Scientist: The target is a GAF domain-containing protein from Gammaproteobacteria, possibly just one domain of it: MSENIAAIYKKLHDEMQNKVAIKLFTIMVLDPIEVTAKRAFTSHPTEYPTSGSKPTLVNRWSAQVIDNKTTFIANTTEEFADVFGDWKLINQLGCSSAVNIPVLKNGIVIGTVNVLDIENYFTKERVELLEAIVQEHTPELQQAFSNSLVSN

The starting minibinder is: SKEEFIEQMIQITRTIAKKKTKIKEIEEKIEENGNGDDPEVIEEIVQLVLQIFRLQRLYPHLVRLLLQ

The predicted pose of the binder on its target:
Amino acid sequence: MSENIAAIYKKLHDEMQNKVAIKLFTIMVLDPIEVTAKRAFTSHPTEYPTSGSKPTLVNRWSAQVIDNKTTFIANTTEEFADVFGDWKLINQLGCSSAVNIPVLKNGIVIGTVNVLDIENYFTKERVELLEAIVQEHTPELQQAFSNSLVSN
Amino acid sequence: SKEEFIEQMIQITRTIAKKKTKIKEIEEKIEENGNGDDPEVIEEIVQLVLQIFRLQRLYPHLVRLLLQ
């Protein structure tokens, strides 16, 4: 089960890297009932280690991604600095753009797939491709996220 | 399943109650310590209230799923 979870995340990451090279990739698992989130997968475990559950902020980002179930796209640091408290670390890693793609189950966001790269990297075409990849993997992601919450 | 949606609504109700209790605890500490002007204390209360609103919006969605 936990070996299967790690393989699901790695499979998604590898497919995205094969089709769209990405500097920084993470997966957040959300508990919509406890209003918490944890990082379950990371391409940069030193800077962005996996974590236990922490409360999530209610702000314009979560209103868009969680409440409105809409992909967040920021192609400059100025576009995300007010909602990403870690923007300086993001810049130190060579990233100035970010996309957060919500994953849904029964109409409720249960996690996000997060990708970051250089300024202006996430064109409409790249975002649509990444969203399509997430959609293809959604059944596996739903299972992995549910199992992650039980072990929490 | 219908059982899952009922359990989720019960858990939402419990989580709301826990957050309301936390707000009351913060209010008591403000009365004891006089720190009601502290921006971090204010932000903690605001976040708890906003989280309750988010939880409350799940009820109509879960009821709709239950009654399908």
């Amino acid at each position: 089960m936990s070996e299967n979870i790690a393989a699901i995340y790695k499979k998604l990451h590898d497919e995205m890297q094969n089709k769209v090279a990405i500097k920084l990739f993470t997966i957040m698992v959300l508990d919509p009932i406890e209003v918490t989130a944890k990082r379950a997968f990371t391409s940069h475990p030193t800077e962005y280690p996996t974590s236990g559950s922490k409360p999530t902020l209610v702000n314009r980002w979560s209103a868009q991604v969680i409440d409105n179930k809409t992909t967040f796209i920021a192609n400059t640091t100025e576009e995300f600095a007010d909602v990403f408290g870690d923007w300086k670390l993001i810049n130190q890693l060579g990233c100035s753009s970010a996309v957060n793609i919500p994953v849904l189950k029964n109409g409720i966001v249960i996690g996000t797939v997060n990708v970051l790269d250089i300024e202006n990297y996430f064109t409409k075409e790249r975002v649509e491709l990444l969203e399509a990849i997430v959609q293809e993997h959604t059944p596996e992601l739903q299972q992995a996220f549910s199992n992650s919450l039980v072990s929490n | 399943s219908k059982e899952e949606f009922i359990e989720q609504m019960i858990q939402i109700t419990r989580t709301i109650a826990k957050k309301k209790t936390k707000i009351k605890e913060i209010e008591e500490k403000i009365e004891e310590n006089g720190n009601g002007d502290d921006p971090e204390v204010i932000e903690e209360i605001v976040q708890l209230v906003l989280q309750i609103f988010r939880l409350q919006r799940l009820y109509p969605h879960l009821v709709r799923l239950l009654l399908q």

Colleague: Every structure and outcome here reflects how a prediction model sees the interface, and none is a laboratory measurement.

Scientist: The first trial makes L50V and R57K in the binder's second helix. L50 rests against the target's V58, and R57 forms a salt bridge with the target's D67. What happens?

Colleague: The pair is strongly disfavored by the calculation, so the starting design remains the parent, the best design so far. The model cannot place the variant with confidence. Valine is shorter than leucine, and lysine offers fewer hydrogen bonds than arginine, but either change could be responsible.

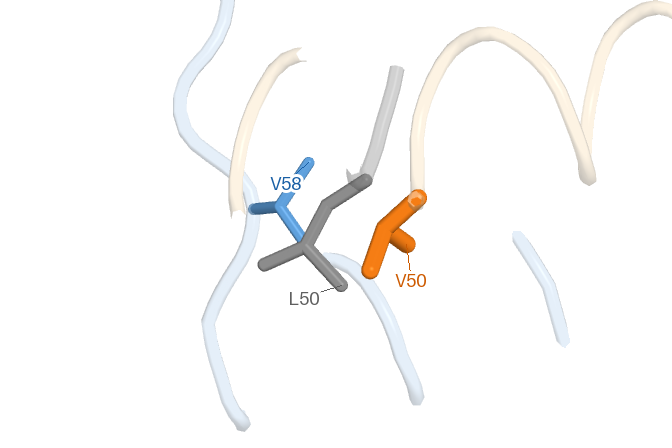
L50V beside the target's V58, with the old side chain in gray, the new one in orange and target residues in blue. Each close-up shows one of several predicted models, with close polar atoms joined by dashes; the text follows the consensus of the predictions, so the two can differ.

Scientist: Next are Q8M and K18R in the first helix. Q8 lies against the target's I33, while K18 has no lasting contact.

Colleague: This scores above the parent, and both substitutions are carried forward. M8 still meets I33, and R18 forms a salt bridge with the target's E34. The binder's Q11 also reaches I33, and its F5 reaches the target's N106. A nonpolar partner for isoleucine and a new charge pair both plausibly help, though their shares are unknown.

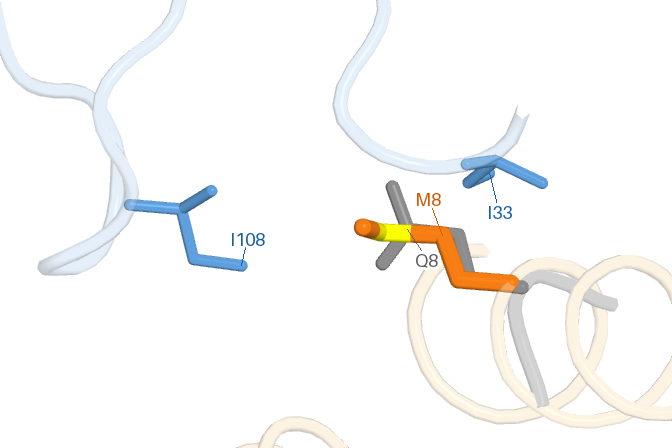
Q8M with the target's I33 and I108.

Scientist: What about R54T? In the second helix, R54 packs against the target's V58 and I66, hydrogen bonds to S62 and pairs with D67.

Colleague: It is predicted to impair binding, and the parent stays. T54 only grazes V58 and D67. Arginine offers a long stem for packing and a charged tip for polar partners, and threonine is probably too short for either job.

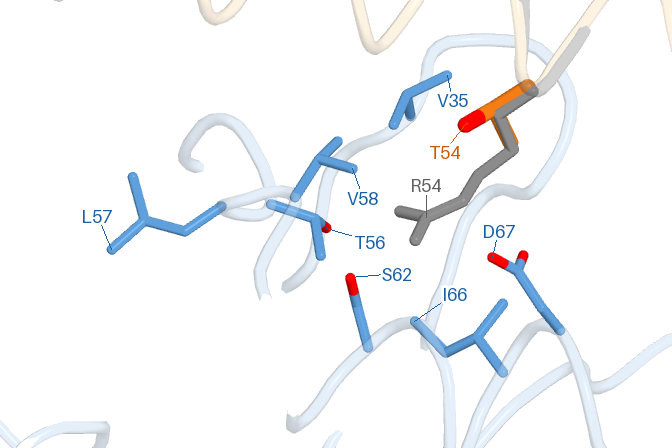
R54T amid target residues including V58, S62, I66 and D67.

Scientist: The next trial combines I12T in the first helix with E43F, V46E and Q51M in the second. I12 touches the target's I33 and Q51 its V35, while E43 and V46 have no steady partner.

Colleague: The calculation favors this set, which becomes the parent. F43 gains a contact with the target's L57, and M51 sits against V35. T12 only brushes I33, and E46 stays out of contact. Matching nonpolar side chains to those nonpolar loop and strand residues may outweigh the loss at position 12, but no single substitution can take the credit.

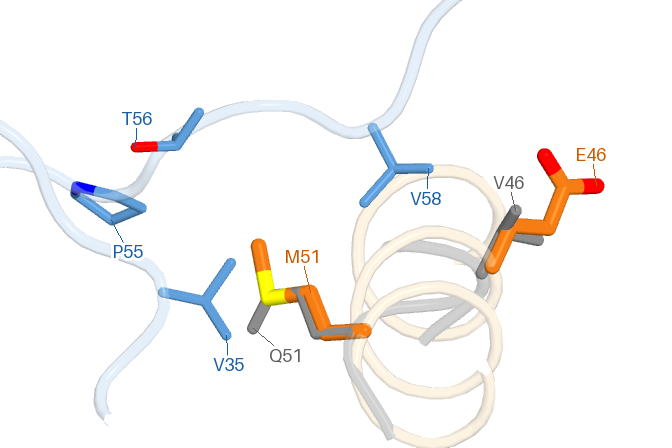
Q51M and V46E near the target's V35, P55, T56 and V58.

Scientist: And F5L with L62A? F5, early in the first helix, leans on the target's N106. L62, late in the second, just grazes its I108.

Colleague: That variant scores far below the parent and is dropped. Neither new residue holds a contact, and the binder's L65 loses N106 too, although M8 picks up I108. Shrinking both side chains may remove support around the target's N106 loop.

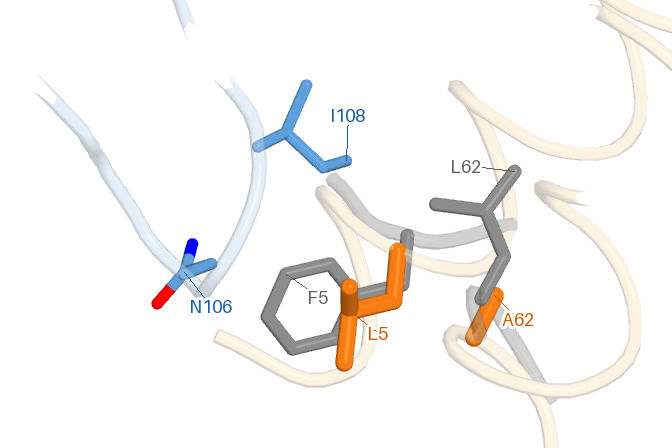
F5L and L62A with the target's N106 and I108.

Scientist: What does L66A do? L66 sits near the end of the second helix, with no regular target contact.

Colleague: By the model, this design is more likely to bind, so it is the new parent. A66 makes no steady contact either. Alanine suits helices, but the contacts do not explain the gain.

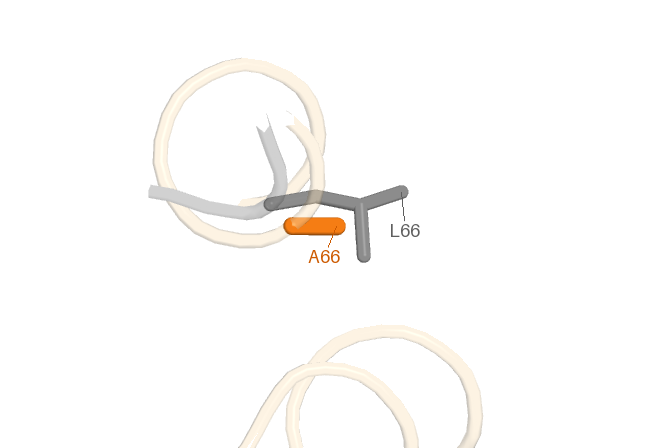
L66A, with no target residue near enough to draw.

Scientist: Then come I30V and E32I, at first-helix positions that do not engage the target.

Colleague: The score is about level, and the parent is unchanged. Both new residues also stay off the target, which probably explains the indifference.

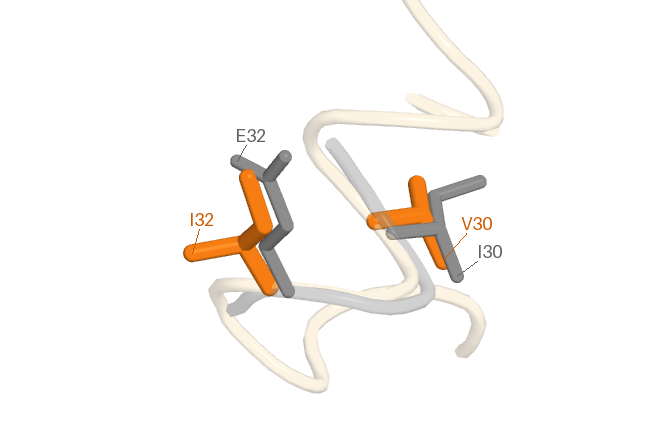
I30V and E32I, with no target residue in drawing range.

Scientist: How about M8Q, R18K, K24E and R57P together? M8 contacts the target's I33, R18 pairs with E34 and R57 with D67. K24, in the first helix, has no stable partner.

Colleague: They are predicted to impair binding severely, and none is kept. No new residue holds a contact, and the binder's T15 loses its contact with I33. Proline cannot form the salt bridge and tends to disrupt helices, so it is a suspect, but the reversions at positions 8 and 18 may matter as well.

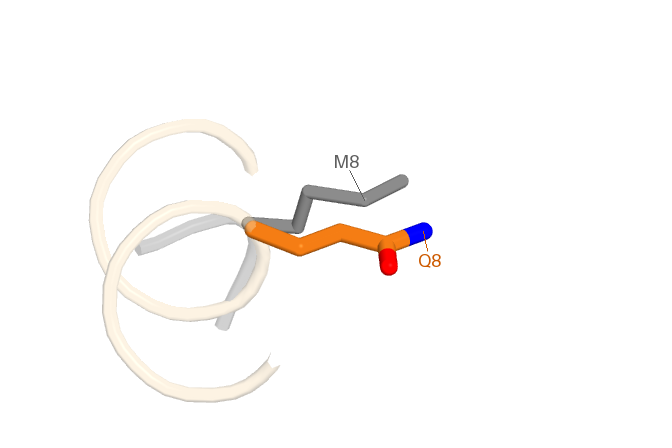
M8Q, with the old binder laid onto the new pose and no target residue close enough to show.

Scientist: What of Q11R? Q11 lies against the target's I33 from the first helix.

Colleague: Predicted binding is essentially unchanged, so Q11 stays. R11 keeps the I33 contact and adds salt bridges to the target's D31 and E34. Exposed charge pairs compete with water, which may be why they bring no clear gain here.

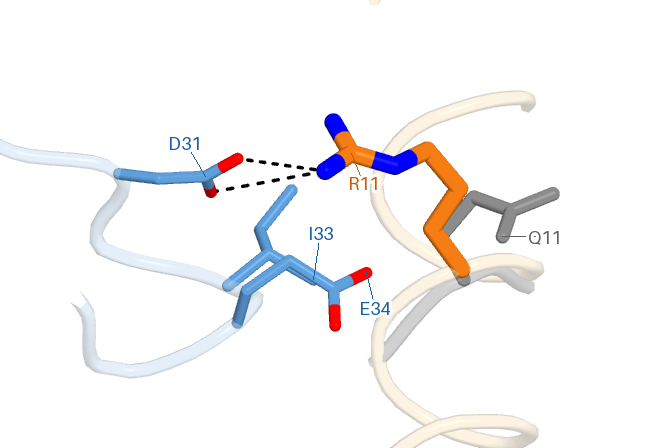
Q11R with the target's D31, I33 and E34.

Scientist: Now R54L, replacing the arginine that touches the target's V58, S62, I66 and D67.

Colleague: The calculation disfavors it heavily, and the parent stands. The binder adopts a different pose, with L54 out of steady contact. Leucine can pack but cannot satisfy S62 or D67, so nonpolar bulk alone seems insufficient.

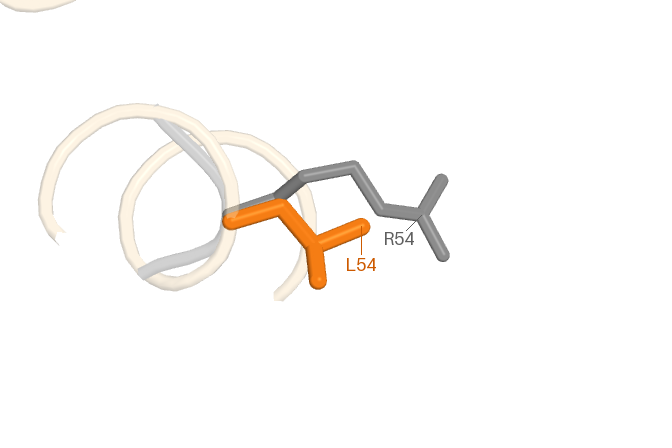
R54L, with the old binder laid onto the new pose and no target residue within drawing distance.

Scientist: And K22R? K22 is in the first helix and has no consistent target contact.

Colleague: It scores about the same as the parent and is not adopted. R22 finds no partner either, as might be expected when one positive residue replaces another off the interface.

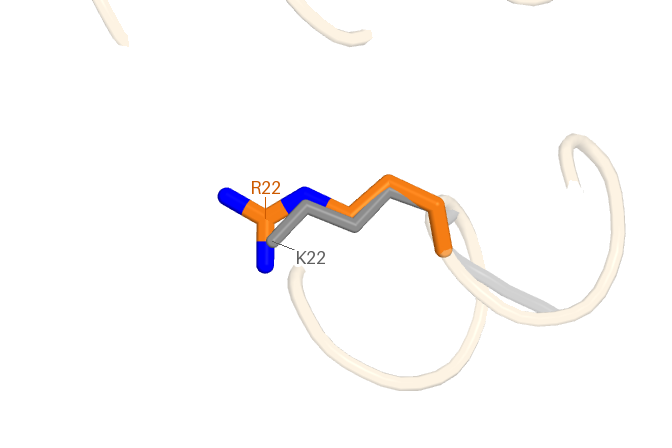
K22R, with no target residue close enough to appear.

Scientist: Another trial pairs R18K with R54Y. R18 bridges to the target's E34, and R54 to D67 alongside its contacts with V58, S62 and I66.

Colleague: The model finds this much less likely to bind, so both arginines stay. The pose shifts, and neither new residue keeps a contact. Tyrosine is large but uncharged and may fit the site poorly, though the lost E34 bridge could contribute.

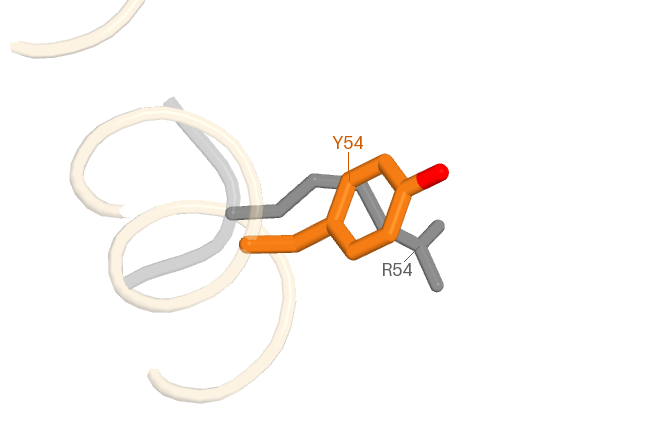
R54Y, with the old binder laid onto the new pose and no target residue near enough to include.

Scientist: What about I30V alone, where the isoleucine has no steady target contact?

Colleague: The calculation shows no real preference, and the parent remains. V30 is also out of contact, so this small trim appears tolerated, as it does alongside E32I.

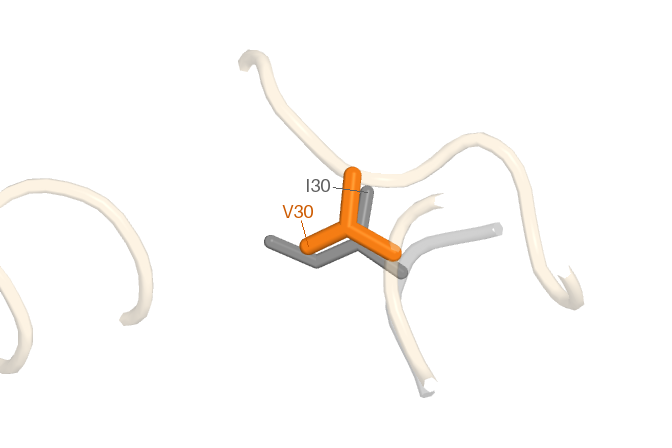
I30V, with no target residue nearby to draw.

Scientist: Next is T15F. T15 sits in the first helix against the target's I33.

Colleague: It scores far below the parent and is discarded. No reliable pose emerges, so there are no new contacts to read. The ring may simply be too large for the space beside the I33 loop.

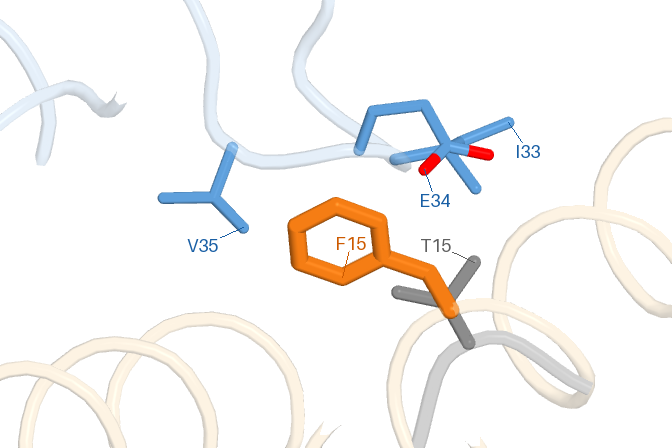
T15F, with the variant laid onto the earlier design's pose beside the target's I33, E34 and V35.

Scientist: How do F5Y, M8Q, K29Q and M51Q fare? F5 touches the target's N106, M8 its I33 and M51 its V35. K29, in the first helix, has no lasting partner.

Colleague: The set is disfavored by the calculation and is not kept. Y5 hydrogen bonds to N106, the glutamines at 8 and 51 still reach I33 and V35, and Q29 remains unengaged. However, the binder's Q11 and T15 both lose I33. More polar side chains may seat the binder less snugly on that nonpolar patch, though the effects cannot be separated.

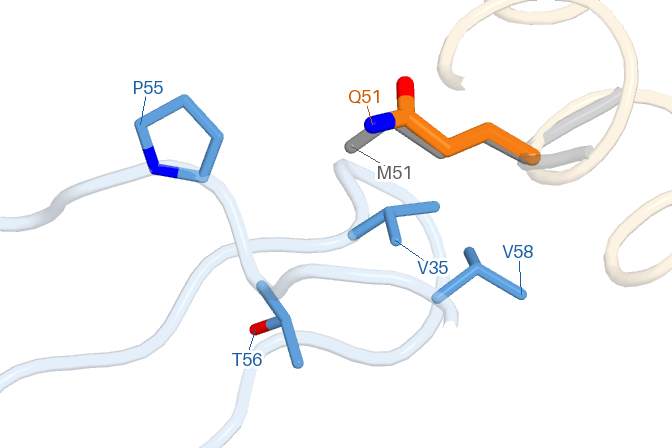
M51Q near the target's V35, P55, T56 and V58.

Scientist: What about R54M, again at the position contacting the target's V58, S62, I66 and D67?

Colleague: Predicted binding suffers badly, and R54 is retained. M54 holds no contact, and the binder's Q47 loses its packing against the target's L57. Methionine is long and flexible like arginine's stem, which suggests that the charged, hydrogen-bonding tip is essential to the fit.

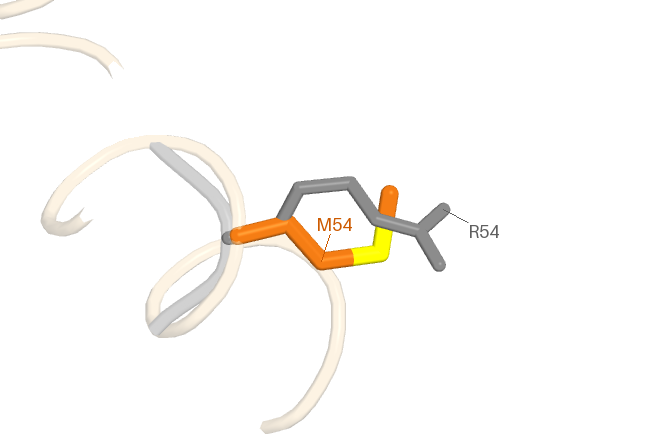
R54M, with the old binder laid onto the new pose and no target residue close enough to display.

Scientist: And L50F with R54S? Both L50 and R54 rest on the target's V58, and R54 also reaches S62, I66 and D67.

Colleague: This is far less likely to bind, by the model, so the parent holds. F50 still contacts V58, while S54 only skims D67. Losing the arginine is the likelier cause, given the other variants there, but L50F is not tested alone.

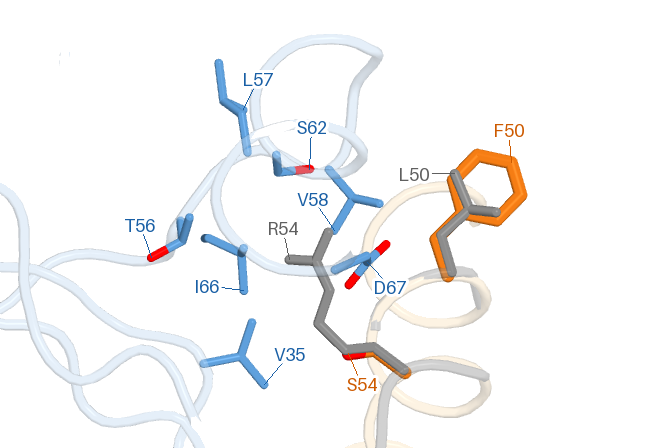
R54S and L50F amid target residues including V58, S62, I66 and D67.

Scientist: Which design is best overall?

Colleague: The one carrying Q8M, I12T, K18R, E43F, V46E, Q51M and L66A. It scores far above the start, and its predicted interface is confident: SKEEFIEMMIQTTRTIARKKTKIKEIEEKIEENGNGDDPEVIFEIEQLVLMIFRLQRLYPHLVRLALQ

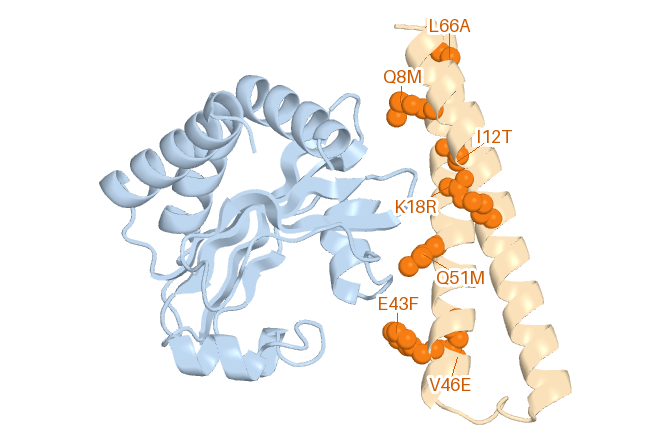
The whole final complex, with the target in pale blue, the binder in pale orange and side chains that differ from the start as orange spheres.

Scientist: So what does this target want from a binder?

Colleague: Above all, the predictions favor arginine at binder position 54, packing against the target's V58 and I66 while engaging S62 and D67. Every variant that replaces it scores lower. Beside it, the binder's R57 also pairs with D67, L50 covers V58, and Q47 packs against L57 and V58 while hydrogen bonding to the V58 backbone.

The target's nonpolar residues are best matched by mostly nonpolar side chains: M8 and L55 on I33, M51 and L55 on V35, F43 on L57 and L58 on I108. The binder's Q11 and compact T15 also line I33, and R18 pairs with the target's E34. At the target's N106, the binder's F5 and L65 provide packing, and H61 bonds to the backbone. Many of these preferences rest on grouped substitutions or on contacts alone, so they are less certain than the case for R54.

The predictions argue against a bulky ring at position 15, against shrinking 5 and 62 together, and probably against proline at 57. Extra salt bridges from position 11 bring no clear benefit, and the changes tried at 22, 30 and 32 matter little. Alanine is favored over leucine at 66, for reasons the contacts do not reveal.